A binder to this site on the human protein tyrosine phosphatase PTPN20 faced mixed chemistry. The surface was built mostly from loops, with isoleucines and tyrosines lying among charged side chains and glycines, so any partner had to cover greasy groups without leaving polar ones buried and unpaired.

The target sequence was: IMQEFMALELKNLPGEFNSGNQPSNREKNRYRDILPYDSTRVPLGKSKDYINASYIRIVNCGEEYFYIATQGPLLSTIDDFWQMVLENNSNVIAMITREIEGGIIKCYHYWPISLKKPLELKHFRVFLENYQILQYFIIRMFQVVEKSTGTSHSVKQLQFTKWPDHGTPASADSFIKYIRYARKSHLTGPMVVHCSAGIGRTGVFLCVDVVFCAIVKNCSFNIMDIVAQMREQRSGMVQTKEQYHFCYDIVLEV

The starting nanobody (VHH) was: QVQLQESGGGLVQPGGSLRLSCAASGFTFSDYAMSWVRQAPGEGREWVSSISSSGGSTYYADSVKGRFTIARDNVKNTLYLLMDSLKSDDTAVYYCAKEGLHFEYGDYSPLEGYFDYWGQGTQVTVSS

Here is the predicted structure of the unmutated complex.
């Protein structure tokens, strides 16, 4: 396991970060050194505006699994985040962080605060229709209404709240239930998955989701290959050796 | 010239209350999240509470939830911490801290690296 992770770390991937490094886009990045590749970044609108987000396509046993891996939204990028979700027709957002952890803001509150007051965006309104607080995660149901047409789009947000400030969960059980619920909730578009930077916990989520799908289909899988595919499309996916080991720990539990 | 000046500390009995204030100048206060961080004698700094730039979101450490309230006044450029039901464990120097910008990922384990400016602190002592 450790030798696999070291091999992934030593692999020299060719890719450019020109869009994220432009001066006008620096304030759109939560972390200045965590950027999407130019070739896989998610464009916004016809002008292909910038957001710190990457398309991730993972192939296993002839099946393709499609995600958007992104950072936790900044206050200044909340509009862009919802635009991305809607333009890609995504119905699931998996949020693998609390808003603040250990005194550090990991993700701004990018959704409507109450059932009564919608979030006002340039072209859309986001309504919180209902929510359910479970032991390990929170389910929020949103309706997003395009102002010009009145067309509505349903989005389910699943916020995992039990990832420890340091390391990985001691028990995989709660995270397994979370991932399975997210996959069961998926209907349209790529699953939007984020933590704070969009590479660590996000990478674990994507890896395990693909593995679970492979197990259900009685197909083979290779965790090193899955992580290698992700890293070609967003730099540094599955950030630490502890996170990489956790992917294996979860598989053994199932 | 960023300046953060805390006040309102003092000696209080267990179960008592205090209100801390932090006067901010030298930057656009309403653009930044603000935090309270405390340091007990012989210990590292412990995050206490944070508030978003608009004041719309508030966050609390588990050790103070339900007892402390953070607030801000963006007209007066002032951050507040209302502390109720004080315990001896709350004895510490309390610092006002301003969120920084443009962090490198994974290089912020110490809170000092995350906040770019700190006040001088105000002492809160809870003793019988």
């Amino acid at each position: 396991i450790m030798q696999e992770f070291m091999a992934l770390e030593l692999k020299n991937l060719p890719g450019e970060f020109n869009s994220g490094n432009q001066p006008s886009n620096r304030e759109k990045n939560r972390y200045r050194d965590i950027l999407p590749y130019d070739s896989t970044r998610v464009p916004l609108g016809k002008s292909k505006d910038y957001i710190n987000a990457s398309y991730i396509r993972i192939v296993n046993c002839g099946e393709e699994y499609f995600y958007i891996a992104t950072q936790g939204p900044l206050l200044s990028t909340i509009d862009d985040f919802w635009q991305m979700v809607l333009e890609n027709n995504s119905n699931v957002i998996a949020m693998i962080t609390r808003e603040i952890e250990g005194g550090i803001i990991k993700c701004y509150h990018y959704w409507p605060i109450s059932l009564k007051k919608p979030l006002e965006l340039k072209h859309f309104r986001v309504f919180l229709e209902n929510y359910q607080i479970l032991q390990y995660f929170i389910i929020r149901m949103f309706q997003v209404v395009e102002k010009s047409t009145g067309t509505s789009h349903s989005v389910k947000q699943l916020q995992f709240t039990k990832w420890p400030d340091h390391g990985t969960p001691a028990s995989a059980d709660s995270f397994i239930k979370y991932i399975r619920y997210a996959r069961k909730s998926h209907l349209t578009g790529p699953m939007v998955v984020h933590c704070s930077a969009g590479i660590g916990r996000t990478g674990v989520f994507l890896c395990v989701d693909v593995v679970f799908c492979a197990i259900v289909k009685n197909c083979s899988f290779n965790i090193m290959d899955i992580v290698a595919q992700m890293r070609e499309q967003r730099s540094g996916m599955v950030q630490t050796k502890e996170q990489y080991h956790f992917c294996y720990d979860i598989v053994l539990e199932v | 010239q960023v300046q953060l000046q805390e006040s309102g500390g003092g000696l209080v009995q267990p179960g008592g209350s205090l209100r801390l204030s932090c006067a901010a100048s030298g930057f656009t206060f309403s653009d930044y999240a603000m935090s309270w961080v405390r340091q007990a004698p012989g210990e590292g700094r412990e995050w206490v509470s944070s508030i978003s730039s608009s004041g719309g979101s508030t966050y609390y450490a588990d050790s103070v939830k339900g007892r402390f309230t953070i607030a801000r006044d963006n007209v007066k450029n002032t951050l507040y911490l209302l502390m109720d039901s004080l315990k001896s464990d709350d004895t510490a120097v309390y610092y006002c801290a301003k969120e920084g910008l443009h962090f490198e990922y994974g290089d912020y384990s110490p809170l000092e690296g995350y906040f770019d400016y700190w006040g001088q602190g105000t002492q809160v002592t809870v003793s019988s």

All structures and binding outcomes here came from computational prediction, not from measurement. Residues are numbered sequentially along each chain, not by an antibody scheme, and every replacement was in the binder. The starting nanobody, which could not be placed reliably on the target, served as the first lead.

## Design 1: Positions 103 and 107

Phe103→Leu and Asp107→Tyr, both in CDR3, reduced predicted binding relative to the start. One removed an aromatic ring, while the other introduced one in place of a charge. Neither nanobody had a dependable pose, so no contacts could explain the loss.

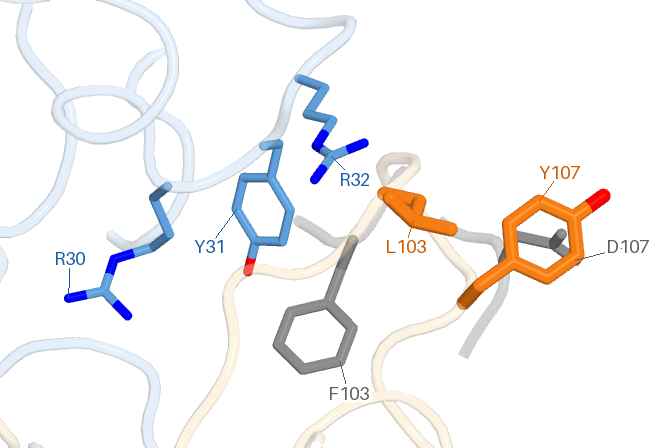
Phe103→Leu and Asp107→Tyr, with old side chains in gray, new ones in orange, and target Arg30, Tyr31 and Arg32 in blue. In every panel, a dashed line is a polar contact in that particular model; some don't hold up in repeat predictions, and the text doesn't count them.

## Design 2: Positions 102 and 104

With His102→Asn and Glu104→Trp in CDR3, predicted binding was essentially unchanged. Asn102 lay against target Arg26 and Arg32, and Trp104 against target Arg32 and Asp33. An indole can sit favorably beside arginine, but these contacts brought no clear advantage, and the starting sequence remained the current lead.

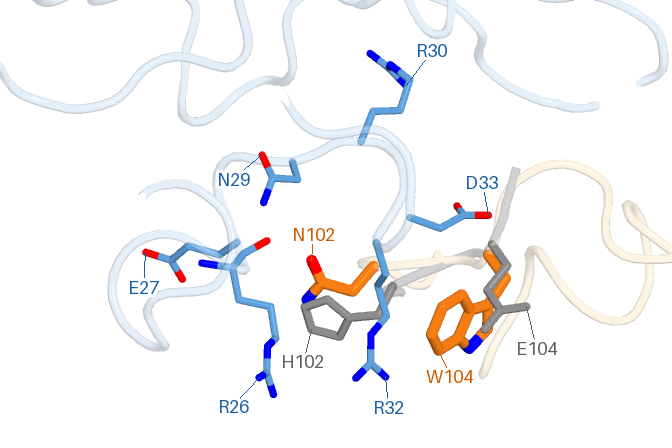
His102→Asn and Glu104→Trp with target residues including Arg26, Arg32 and Asp33.

## Design 3: Positions 99 and 103

Glu99→Tyr and Phe103→Leu improved predicted binding, and both CDR3 replacements were carried forward. A defined pose now emerged. Tyr99 hydrogen-bonded to the backbone of target Gly103 and rested against that glycine and target Ile105. Binder Leu103 met target Tyr31 and made a main-chain hydrogen bond with the backbone of target Arg32. Tyrosine plausibly suited its patch by offering both a hydroxyl and a nonpolar ring, although the two replacements were not tested separately.

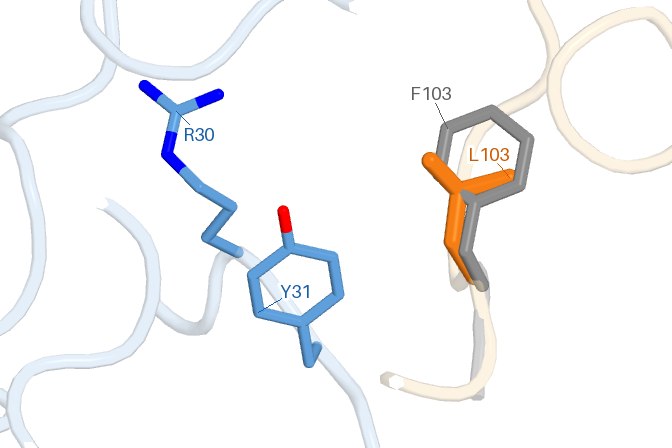
Phe103→Leu with target Arg30 and Tyr31.

## Design 4: Positions 56 and 99

Combining Gly56→Ser in CDR2 with the reversion Tyr99→Glu sharply decreased predicted affinity. Gly56 had made no persistent contact, whereas Tyr99 had engaged target Gly103 and Ile105, and the new design could no longer be placed reliably. Losing the tyrosine seemed the likelier cause, though serine may also have restricted the CDR2 backbone.

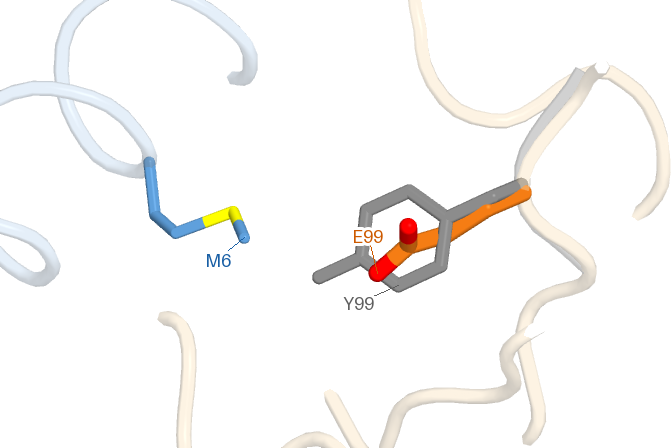
Tyr99→Glu with target Met6, the old binder superposed on the new pose.

## Design 5: Positions 99 and 102

A design carrying Tyr99→Glu and His102→Tyr was expected to be a weaker binder than the current lead. His102 had leaned on target Arg26, with its backbone hydrogen-bonded to target Arg32. With both this residue and Tyr99 replaced, the pose became uncertain. A tyrosine further along CDR3 apparently could not stand in for the one removed.

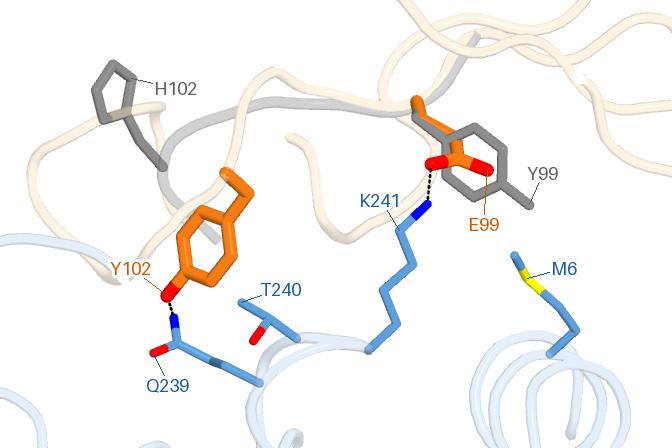
His102→Tyr and Tyr99→Glu with target Met6, Gln239, Thr240 and Lys241, the old binder overlaid on the new pose.

## Design 6: Positions 53, 57 and 99

Ser53→Tyr and Ser57→Tyr in CDR2, together with Tyr99→Glu, probably reduced predicted binding. Tyr53 packed against target Leu75, which serine had only grazed, and the previously unengaged position 57 reached target His109 and Ile113. Binder Glu104 also gained contact with target Asp33, and binder Tyr114 a hydrogen bond to the backbone of target Ile105.

Binder Glu99, however, lacked the tyrosine's hydrogen bond and only brushed target Ile105, a loss that may have outweighed those gains. Design 3 remained the current lead.

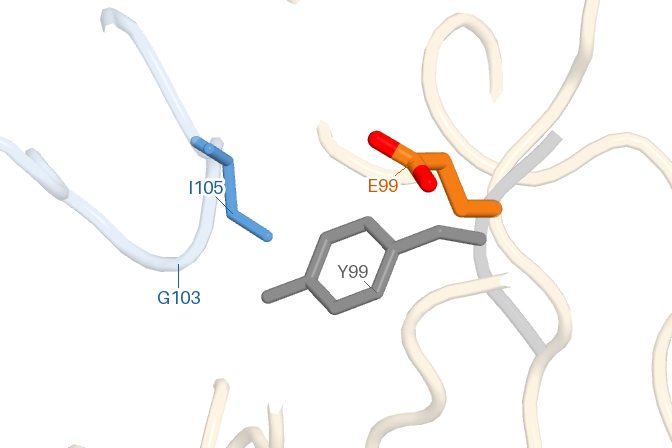
Tyr99→Glu with target Gly103 and Ile105.

## Design 7: Positions 57 and 106

Ser57→Tyr and Gly106→Asp greatly increased predicted affinity, making this design the current lead. Where serine had found no lasting partner, Tyr57 lay against target Tyr108, His109 and Ile113, an aromatic and aliphatic patch well suited to a broad ring. Binder Glu104 again picked up target Asp33, and this time Tyr99 was retained.

Position 106 in CDR3 made no persistent contact before or after. The contacts therefore pointed to Tyr57, although an effect of Asp106 on loop shape could not be excluded.

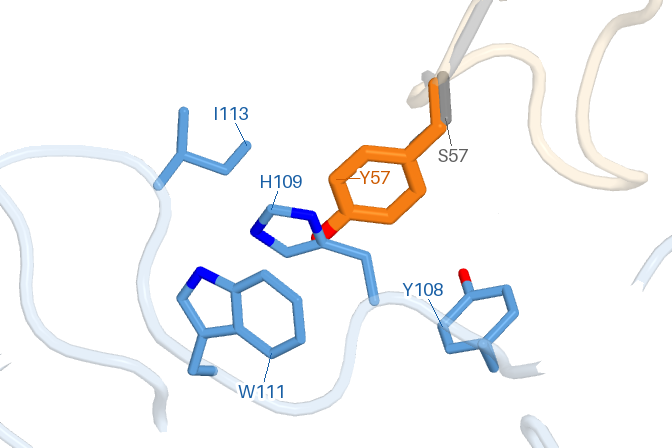
Ser57→Tyr with target Tyr108, His109, Trp111 and Ile113.

## Design 8: Position 31

The single CDR1 replacement Asp31→Arg strongly reduced predicted binding. Aspartate had had no regular partner, and arginine formed a salt bridge with target Glu27, but other contacts rearranged. Tyr57 left target Ile113 for target Leu75 and a hydrogen bond to the backbone of target His109, while binder Ser52 met target Tyr108. Binder Trp47 lost target Gly102, and binder His102 lost target Glu27. The new charge pair may have come at the expense of better packing.

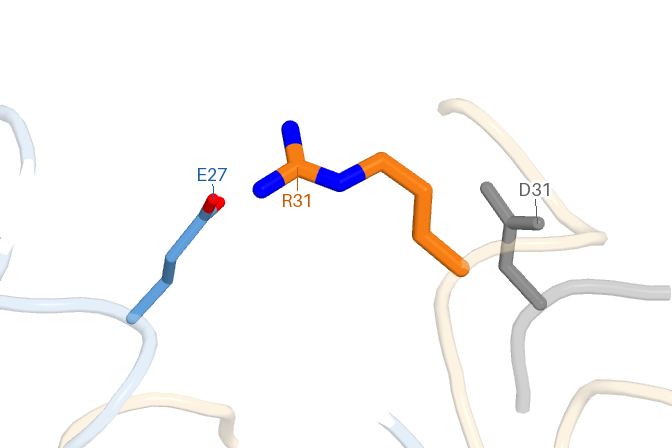
Asp31→Arg with target Glu27.

## Design 9: Positions 57, 99 and 106

After Tyr57→Arg, Tyr99→Glu and Asp106→Gly, predicted affinity decreased steeply. No reliable pose remained. Asp106 had not engaged the target, so the simplest reading was that flexible, charged side chains were poor substitutes for the rings that had covered target Tyr108, His109, Ile113 and Ile105.

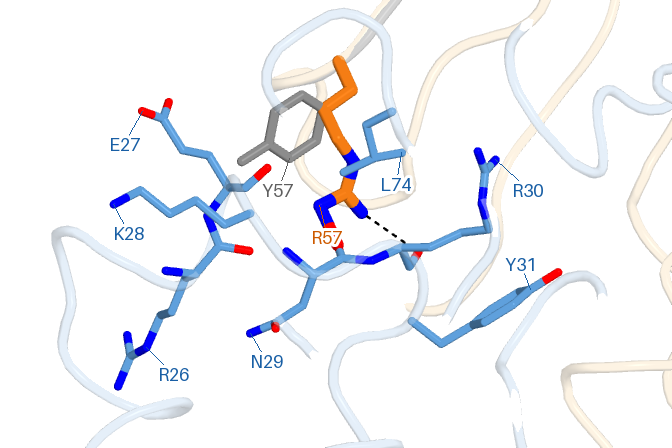
Tyr57→Arg with target Arg26 through Tyr31 and Leu74, the old binder superposed on the new pose.

## Design 10: Positions 106 and 107

Asp106→Ala and Asp107→Glu left predicted binding about the same, and neither was kept. Alanine, like aspartate, had no lasting contact at 106. The longer Glu107 packed against target Gln239, where Asp107 had only skimmed target Lys106, His166, Gln239 and Gln243, while binder Glu104 lost target Asp33. The result suggested that a charge at binder position 106 was dispensable.

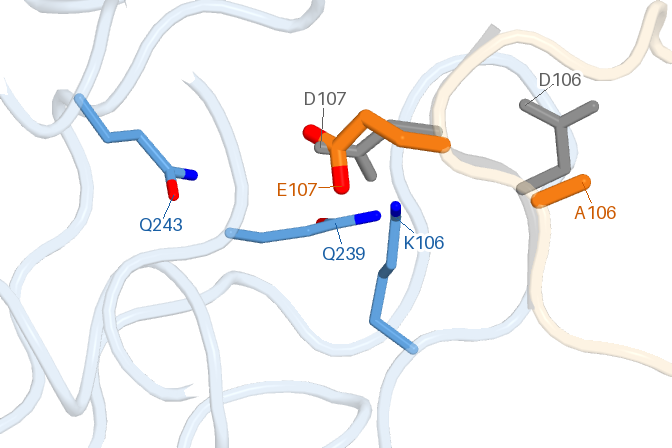
Asp107→Glu and Asp106→Ala with target Lys106, Gln239 and Gln243.

## Design 11: Positions 57, 99 and 106

Tyr57→Ser, Tyr99→Glu and Asp106→Ser gave what was expected to be a much weaker binder. Without the ring against target Tyr108, His109 and Ile113, or the hydroxyl bonded to target Gly103, the pose was again undefined. A small polar residue at 57 thus fared poorly, as a long basic one had, though both accompanied the loss of Tyr99.

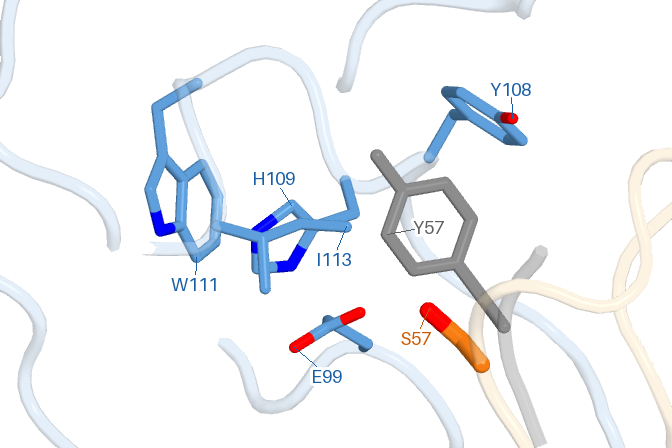
Tyr57→Ser with target Glu99, Tyr108, His109, Trp111 and Ile113.

## Design 12: Positions 31, 99 and 101

With Asp31→Arg, Tyr99→Glu and Leu101→Ser, predicted binding was roughly unchanged. Arg31 paired with target Glu27, and CDR2 contacts rearranged as in design 8. Binder position 99 lost its hold on target Gly103 and Ile105, binder Trp47 lost target Gly102, and binder Tyr59 lost its hydrogen bond to target Glu99.

The contacts did not explain why these losses were tolerated. Neither leucine nor serine at CDR3 position 101 consistently touched the target, so any compensation there was presumably indirect. Design 7 stayed the current lead.

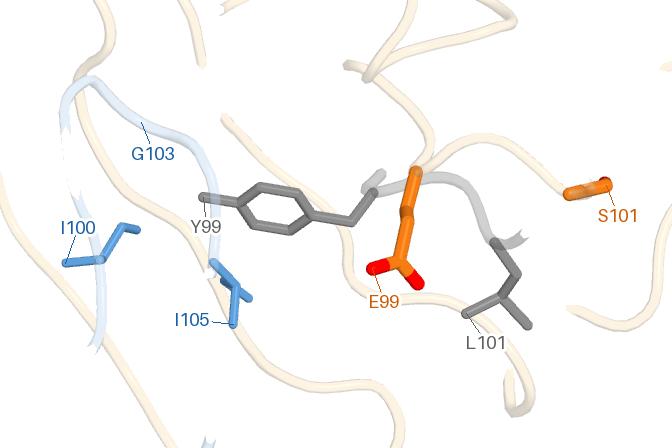
Tyr99→Glu and Leu101→Ser with target Ile100, Gly103 and Ile105.

## Design 13: Positions 101 and 107

Leu101→Ser and Asp107→Ser slightly improved predicted binding, and both entered the current lead. Position 101 still had no regular partner, and Ser107 was as peripheral as the aspartate, just brushing target His166, Gln239 and Thr240. Binder His102 lost contact with target Glu27. Smaller side chains may have eased the conformation of CDR3, but the contacts offered no clear reason for the gain.

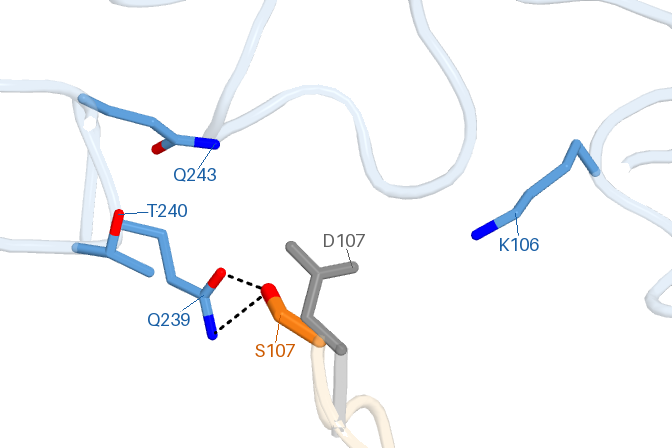
Asp107→Ser with target Lys106, Gln239, Thr240 and Gln243.

## Design 14: Positions 31 and 99

Asp31→Arg and Tyr99→Glu greatly decreased predicted affinity and were not retained. The pose shifted, and neither new side chain held the target, so the Tyr99 contacts vanished with no salt bridge in return. Tyr57 rearranged as in design 8 and binder Tyr59 gained target Ile105, but binder Trp47 and Leu103 lost target Gly102 and Tyr31, respectively. This sequence differed from design 12 only at 107, suggesting that tolerance of these replacements depended on the rest of CDR3.

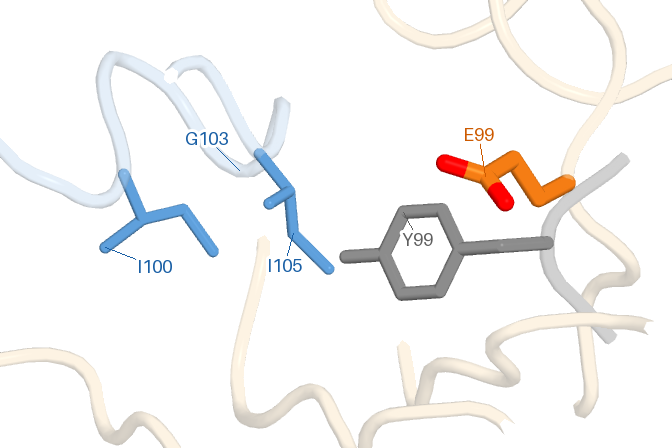
Tyr99→Glu with target Ile100, Gly103 and Ile105.

## What the predictions favored

Design 13 was the best overall and was expected to be a far stronger binder than the start. It carried Ser57→Tyr, Glu99→Tyr, Leu101→Ser, Phe103→Leu, Gly106→Asp and Asp107→Ser.

Its sequence was: QVQLQESGGGLVQPGGSLRLSCAASGFTFSDYAMSWVRQAPGEGREWVSSISSSGGYTYYADSVKGRFTIARDNVKNTLYLLMDSLKSDDTAVYYCAKYGSHLEYDSYSPLEGYFDYWGQGTQVTVSS

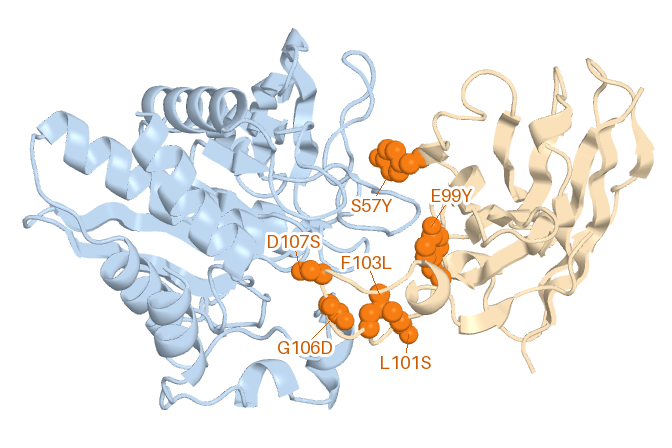
The final complex, with the target in pale blue, the binder in pale orange, and side chains differing from the start as orange spheres.

The predictions favored tyrosine at two binder positions: 57, covering target Tyr108, His109 and Ile113, and 99, combining packing against target Ile105 with a hydrogen bond to the backbone of target Gly103. Around that same glycine-bearing loop, binder framework Trp47 met target Ile100, Gly102 and Gly103, binder Tyr59 hydrogen-bonded to target Glu99, and binder Leu111 and Tyr114 covered target Gly103 and Ile104.

The middle of CDR3 held another loop. Binder Leu103 supplied nonpolar contact with target Tyr31, binder Glu104 formed a salt bridge with target Arg32, and binder Tyr105 lay among target Tyr31, Ile34, Ala197, Ile199 and Gln239, with backbone hydrogen bonds securing the segment. Binder positions 101, 106 and 107 made little contact and accepted small side chains.

The predictions generally disfavored glutamate at binder position 99 and arginine at 31, design 12 being the exception. They favored preserving aromatic packing and backbone hydrogen bonds across these loops over adding a salt bridge that disturbed the fit.